# Mutating a minibinder against a DUF6959 family protein

The target, a DUF6959 family protein from Pseudomonadota (possibly one domain of it): MNKHVELLGAPINYAVVQLPDRKFPGVVFQGDSLHSLFIQIKETSEILQSGQVENAMVELNDMRDHLKEVLDYFEKICEEKQVALPYPSES

The starting design, an 83-residue minibinder: MEGITFKAVDRKSYIKVTVDMPASEVPYNVPNRGGAVINREILPGGRFVRLRFIPIKSPKRPLELNDVVEAVKRLVEEIIAEN

The predicted pose of the binder on its target:
């Protein structure tokens, strides 16, 4: 009836959770956060196709930095919970 | 708002306002506010964080740059007051 998800850290945007029957934890994206990221990627592609390389690089670097913060928090929680990362970590 | 930097970019599909501010002014667990996406980033050195507000444009929700920047300033004031 109800499915249970284990919250591994704070109940924030990009919360780290353990879904049932999954080996590794996952990251929760709120629907509006996910949509905004999609729109930003979509427009960045259009900016690049129009030849505005500098503007496209600004948006790409912003999205990279954003996702890096999400990954950093995910890795922090995995370390605190003694869970191995599902990918090789860069030191 | 001392030590707080606002930068705004007006794109076709959205307006992006980024706010760099002292980490001491922002609670670690900042929830989404005002329908805008707030993404927290810890800048190198740990003394500053970056908040991102990316309201999406649509025919039903036209956005003006100055109005968005002022709304973000009010949200930042609320975040500081709650901390």
């Amino acid at each position: 009836m109800n499915k249970h998800v284990e919250l591994l850290g704070a109940p924030i945007n990009y919360a780290v959770v353990q879904l049932p029957d999954r080996k590794f934890p996952g990251v929760v994206f709120q629907g509006d956060s996910l949509h905004s990221l999609f729109i930003q990627i979509k427009e960045t592609s259009e900016i690049l196709q129009s030849g505005q390389v500098e503007n496209a690089m600004v948006e790409l670097n912003d999205m990279r930095d954003h996702l890096k913060e999400v990954l950093d928090y995910f890795e922090k929680i995995c370390e605190e919970k003694q869970v191995a990362l599902p990918y090789p970590s860069e030191s | 708002m001392e030590g707080i930097t606002f930068k705004a970019v007006d794109r076709k599909s959205y307006i992006k306002v980024t706010v760099d501010m002292p980490a001491s002014e922002v609670p670690y667990n900042v929830p989404n506010r005002g329908g805008a996406v707030i993404n927290r980033e810890i800048l190198p050195g740990g003394r500053f964080v970056r908040l991102r507000f990316i309201p999406i444009k649509s025919p039903k929700r036209p956005l003006e740059l100055n109005d968005v920047v002022e709304a973000v300033k009010r949200l930042v004031e609320e975040i500081i007051a709650e901390n």

The site was mostly helical and rich in acidic residues. It took in the target's helical residues from Asp32 to Glu46 and from Asn55 to Tyr73, plus a loop around Ile12 and Asn13. The binder met it with three strands and several loops.

Every structure and outcome here was computed by prediction, and none was measured in an assay. Each design added one mutation to the running best and was compared with it.

## Threonine in place of Ile42

The binder's Ile42, on strand 3, only grazed the target's Glu69. Threonine there appeared beneficial to predicted binding, and this design became the running best. Thr42 hydrogen-bonded to Glu69 through both backbone and side chain. Threonine keeps isoleucine's branched shape but adds a hydroxyl, which probably suited the neighboring carboxylate better than hydrocarbon did.

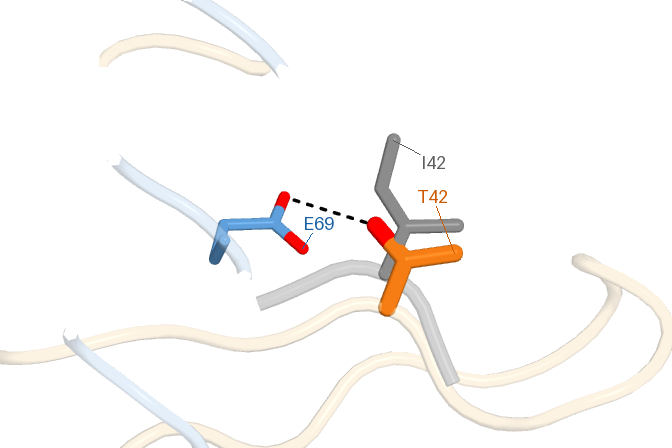
Threonine in place of Ile42 beside the target's Glu69, with the old side chain gray, the new one orange and target residues blue. Throughout, dashed lines are the polar contacts of just the one model drawn; some don't hold up in repeat predictions, and the text doesn't count them.

## Glutamine in place of Glu41

Next door, the binder's Glu41 lay against the target's Asp65, negative charge beside negative charge. With glutamine engineered in, the target was predicted to find the binder a tighter partner, and the mutation joined Thr42 in the running best. Gln41 still packed on Asp65 and now hydrogen-bonded to it. The amide likely removed a repulsion and supplied a donor, with almost no change in size.

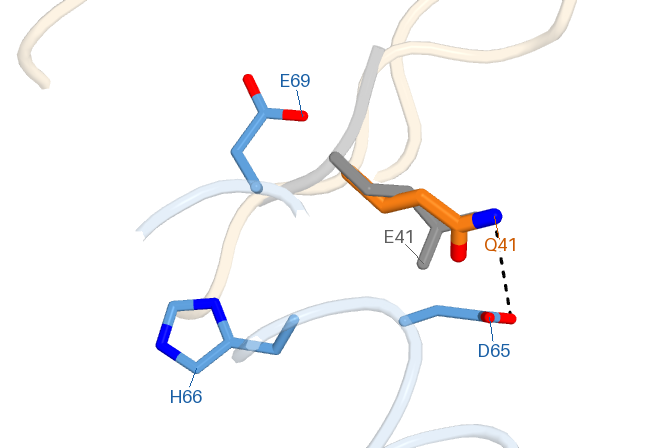
Glutamine in place of Glu41, with the target's Asp65, His66 and Glu69.

## Tyrosine in place of Ser13

The binder's Ser13, in a loop, used its backbone and hydroxyl to hydrogen-bond to the target's Glu43. The tyrosine variant lost a great deal of predicted affinity. Tyr13 kept the backbone bond, packed on the target's Ile39, Lys42, Glu43 and Glu46, and hydrogen-bonded to Glu46. But the binder shifted, and contacts elsewhere fell away. The ring was probably too big for the original fit.

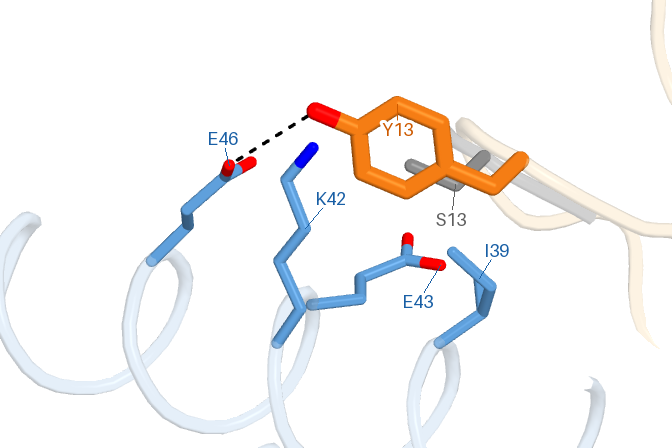
Tyrosine in place of Ser13, with the target's Ile39, Lys42, Glu43 and Glu46.

## Proline in place of Val37

On strand 3, the binder's Val37 rested against the target's Asp32, Ser33 and Ser36. With proline here, affinity was expected to decrease sharply. The complex could not be modelled reliably, so there were no new contacts to read. Proline lacks a backbone NH and restricts the chain's angles, so it may have distorted the strand.

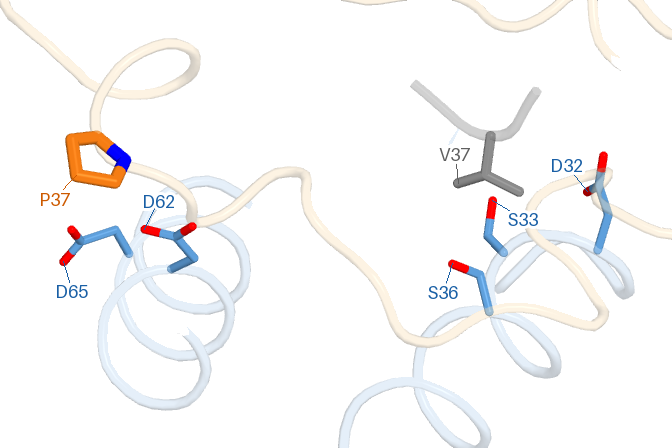
Proline in place of Val37, overlaid on the earlier pose near the target's Asp32, Ser33 and Ser36.

## Glutamate in place of Thr42

The binder's Thr42 was hydrogen-bonded to the target's Glu69. On the prediction, I'd call glutamate here a heavy loser for binding. Glu42 hardly reached Glu69, and the backbone bond from the binder's Arg40 to the target's His66 also went. Like the original isoleucine, glutamate had no donor for Glu69, and its charge probably added repulsion.

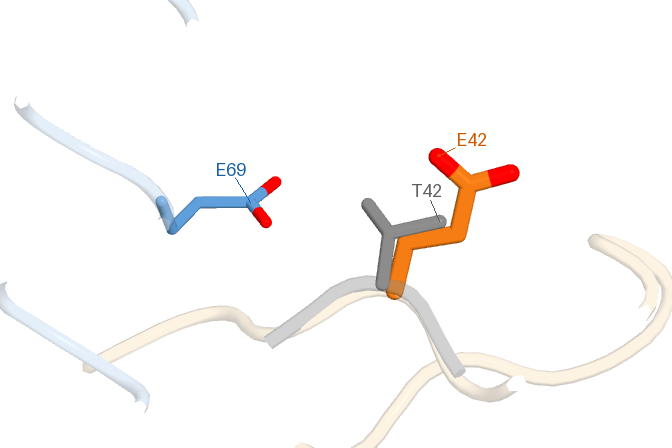
Glutamate in place of Thr42, with the target's Glu69.

## Alanine in place of Lys16

From strand 2, the binder's Lys16 formed salt bridges with the target's Glu59 and Asp62. Alanine appeared severely detrimental to predicted binding. Ala16 made no lasting contact with the target, and extra packing elsewhere did not compensate. This acidic patch seemed to need a positive charge on a side chain long enough to reach it.

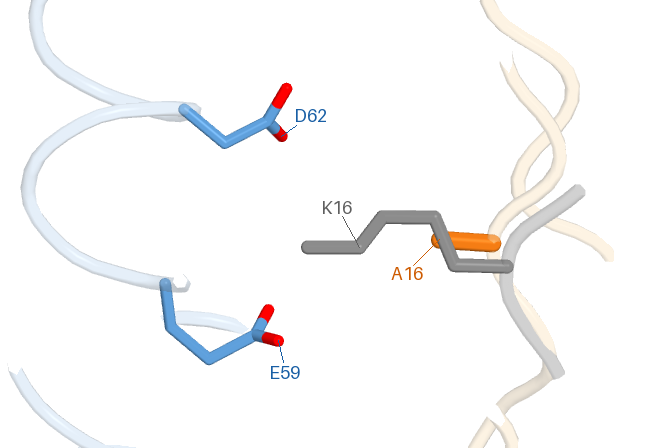
Alanine in place of Lys16, with the target's Glu59 and Asp62.

## Threonine in place of Asn29

The binder's Asn29, a loop residue, packed on the target's Ile12 and hydrogen-bonded to the backbone of its Asn13. Given threonine instead, the binder was predicted to be a looser partner. Thr29 kept the packing but lost the hydrogen bond. Its shorter, branched side chain may have fitted less well where the two loops met.

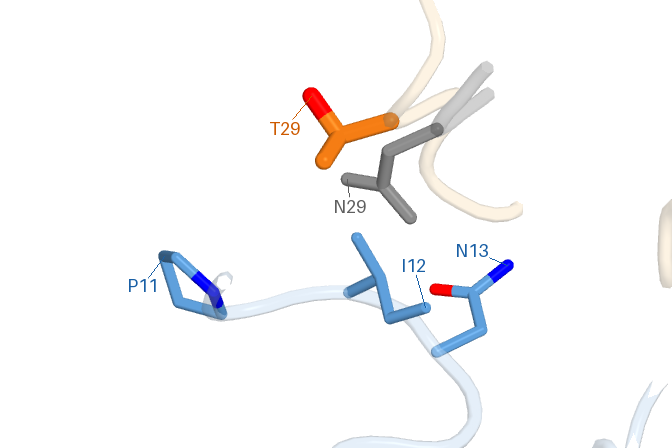
Threonine in place of Asn29, with the target's Pro11, Ile12 and Asn13.

## Tryptophan in place of Asn39

The binder's Asn39, on strand 3, packed on the target's His66 and hydrogen-bonded to it. The tryptophan variant lost much of its modelled affinity. Trp39 touched the target's Ser33 and His66, but the hydrogen bond vanished, as did neighboring Arg40's backbone bond to His66. The large ring apparently could not stand in for a well-placed amide.

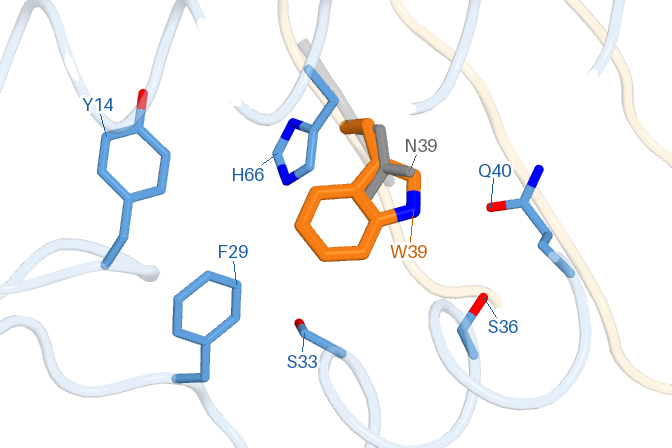
Tryptophan in place of Asn39, with target residues including Ser33, Ser36 and His66.

## Leucine in place of Arg40

Besides its backbone bond to the target's His66, the binder's Arg40 packed on Glu69 and formed a salt bridge with it. In the event of a change to leucine, predicted affinity fell steeply. No trustworthy arrangement of the complex emerged. Leucine could in principle keep a backbone bond, so the loss of arginine's charge and reach is the likelier cause.

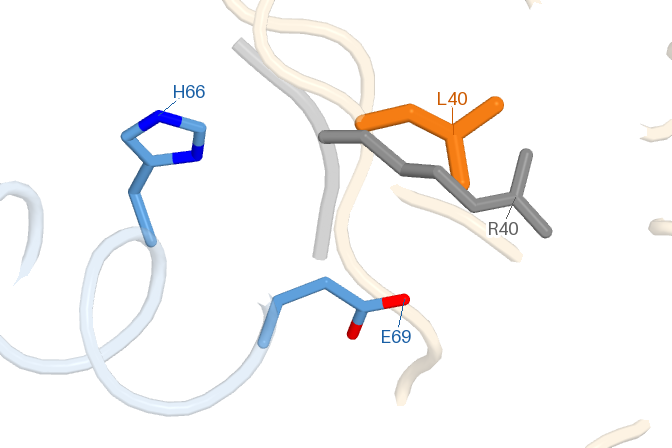
Leucine in place of Arg40, overlaid on the earlier pose with the target's His66 and Glu69.

## Tyrosine in place of Ile54

The binder's Ile54, on strand 4, leaned on the target's Gln40. I'd call tyrosine here neutral for predicted binding, and the running best kept isoleucine. Tyr54 held the packing and added a hydrogen bond to Gln40, while the binder's Ile56 lost touch with the target's Ile39. There seemed to be room for a ring, with gains and losses roughly cancelling.

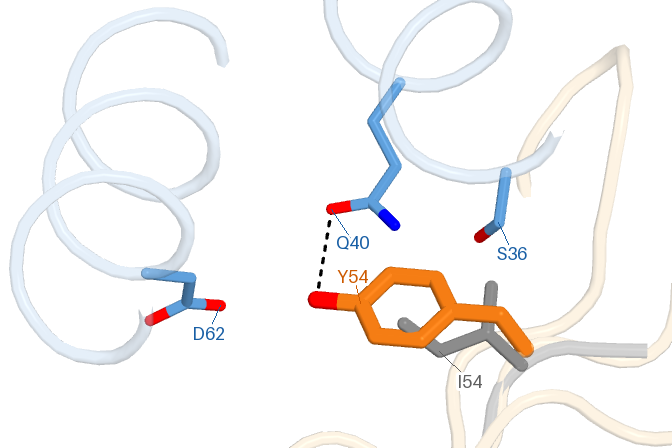
Tyrosine in place of Ile54, with the target's Ser36, Gln40 and Asp62.

## Valine in place of Ser13

The running best still had Ser13 hydrogen-bonded to the target's Glu43. Valine in its place appeared highly detrimental to computed binding. The prediction gave no dependable placement for the binder. Valine is far smaller than tyrosine, but it branches right beside the backbone and may still have crowded this spot.

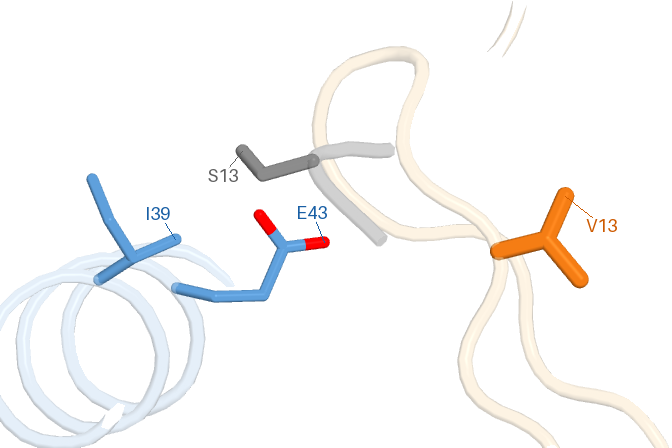
Valine in place of Ser13, overlaid on the earlier pose with the target's Ile39 and Glu43.

## Leucine in place of Asn39

Leucine roughly matches the shape of the binder's Asn39, which packed on and hydrogen-bonded to the target's His66. With this mutation, the target was expected to find the binder a much looser partner. Leu39 kept the packing without the hydrogen bond. That suggested polarity mattered here, and that bulk alone had not explained the tryptophan result.

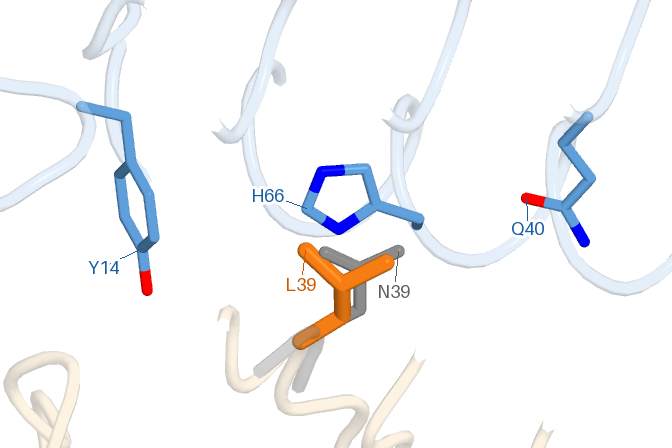
Leucine in place of Asn39, with the target's Tyr14, Gln40 and His66.

## Alanine in place of Ser13

Alanine removes the hydroxyl that the binder's Ser13 offered to the target's Glu43. This variant kept about the same predicted affinity, and serine stayed in the running best. Ala13 retained just the backbone bond to Glu43. The hydroxyl therefore looked dispensable, and size best explained the series: serine and alanine fitted, while valine and tyrosine did not.

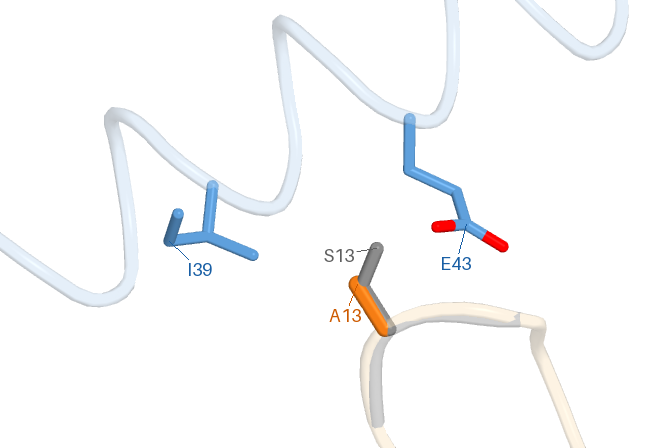
Alanine in place of Ser13, with the target's Ile39 and Glu43.

## Tryptophan in place of Asn32

From its loop, the binder's Asn32 hydrogen-bonded to the target's Asp32 and Ser33 and packed on that aspartate. With tryptophan, affinity was predicted to drop a long way. Trp32 kept only the packing, and the binder's Asn29 and Val30 lost their bonds to the target's Asn13. The ring probably unsettled the loop as well as removing a useful amide.

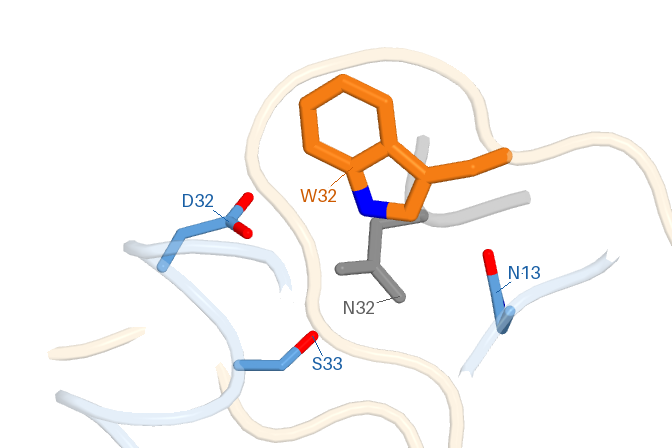
Tryptophan in place of Asn32, with the target's Asn13, Asp32 and Ser33.

## Proline in place of Gln41

The binder's Gln41 packed on the target's Asp65 and hydrogen-bonded to it. Going by the prediction, I'd call proline a big loser for binding. Pro41 had no consistent contact with the target, and a new salt bridge from the binder's Arg52 to the target's Glu69 did not rescue the design. Proline took away the donor and, as at position 37, may have bent strand 3.

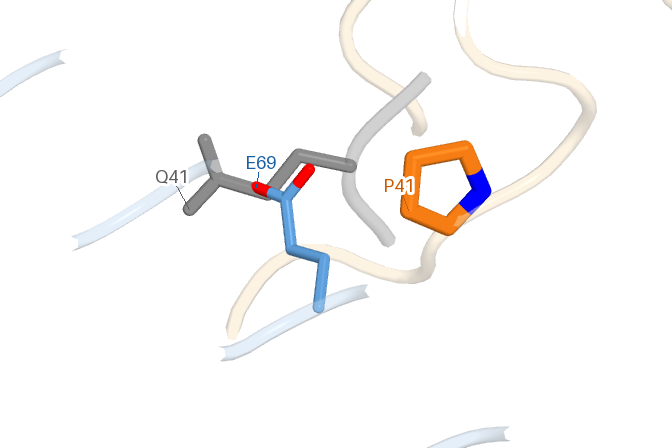
Proline in place of Gln41 near the target's Glu69, with the old binder overlaid on the new pose.

## Phenylalanine in place of Asn39

This mutation put a plain aromatic ring where the binder's Asn39 hydrogen-bonded to the target's His66. It appeared strongly detrimental to modelled binding. Phe39 packed on the target's Ser36 and His66 without a hydrogen bond. Tryptophan, leucine and phenylalanine had all kept touching His66 and all lost that bond, which pointed to the amide as the valuable feature.

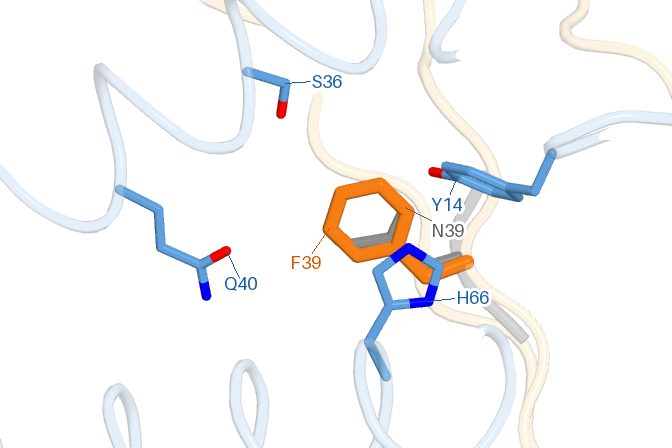
Phenylalanine in place of Asn39, with the target's Tyr14, Ser36, Gln40 and His66.

## Methionine in place of Asn29

The binder's Asn29 still lay on the target's Ile12, bonded to the backbone of Asn13. With methionine engineered in, the binder was predicted to be a far looser partner. Met29 packed on the target's Pro11 and Ile12 but lost the bond, and the binder's Arg40 gave up contacts with His66 and Glu69. As with threonine, a poorer fit between the loops may have been responsible, here with wider effects.

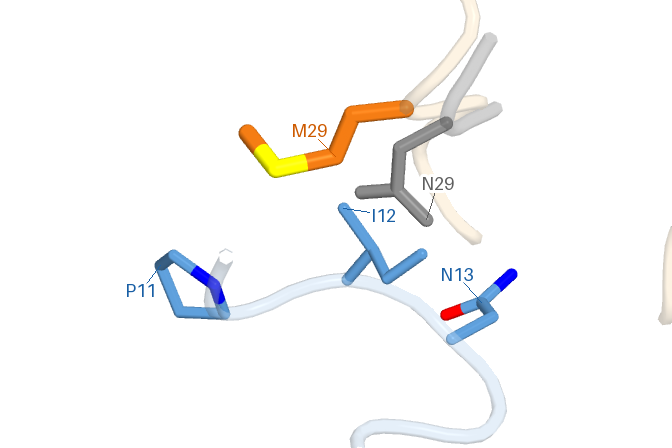
Methionine in place of Asn29, with the target's Pro11, Ile12 and Asn13.

## Leucine in place of Val30

The binder's Val30, in the same loop, met the target only through a backbone hydrogen bond to Asn13. The leucine variant gained predicted affinity and became the running best. Leu30 kept that bond, and the binder's Asn32 gained one to the target's Asn13. Meanwhile the binder's Asn29 lost its bond to that residue's backbone, and its Lys12 lost a salt bridge to the target's Glu46. These trades don't clearly explain the gain, though leucine may have helped the loop settle.

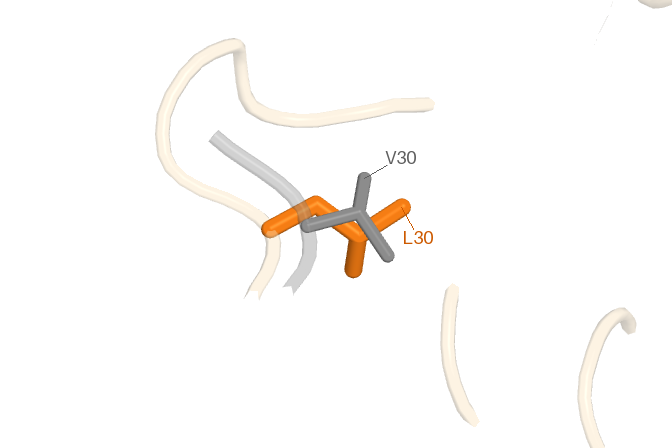
Leucine in place of Val30, with no target residue close enough to be drawn.

## The best design

The overall best carried threonine in place of Ile42, glutamine in place of Glu41 and leucine in place of Val30. It was predicted to bind far better than the starting design, with a confidently modelled interface.

Its sequence: MEGITFKAVDRKSYIKVTVDMPASEVPYNLPNRGGAVINRQTLPGGRFVRLRFIPIKSPKRPLELNDVVEAVKRLVEEIIAEN

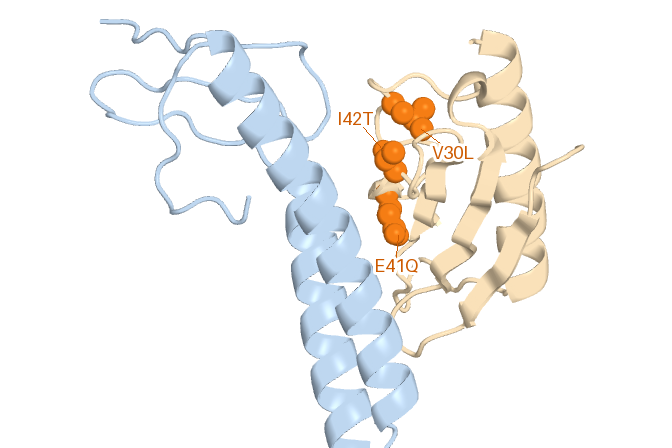
The whole final complex, with the target pale blue, the binder pale orange and side chains that differ from the start as orange spheres.

## What this target wants from a binder

The predictions favored hydrogen-bond donors and positive charge facing the target's acidic helical surface. Binder strand 3 carried much of this, with Asn39 for the target's His66, Gln41 for Asp65, and Arg40 and Thr42 for Glu69. Val37 packed further along the strand. The binder's Lys16 supplied a long, positive side chain for Glu59 and Asp62. Its Arg11 and Arg52 paired with the same acids, though neither was mutated.

In the binder's loops, the predictions favored a small residue at 13, with its backbone bonded to the target's Glu43, and leucine over valine at 30. Asparagine was preferred at 32 and at 29, although the best design did without Asn29's hydrogen bond. On strand 4, position 54 accepted isoleucine or tyrosine.

They disfavored acidic residues at binder positions 41 and 42, proline in strand 3, anything bulky at 13, and hydrophobic replacements for the amides and positive charges that met the target. Extra packing did not make up for those lost polar partners.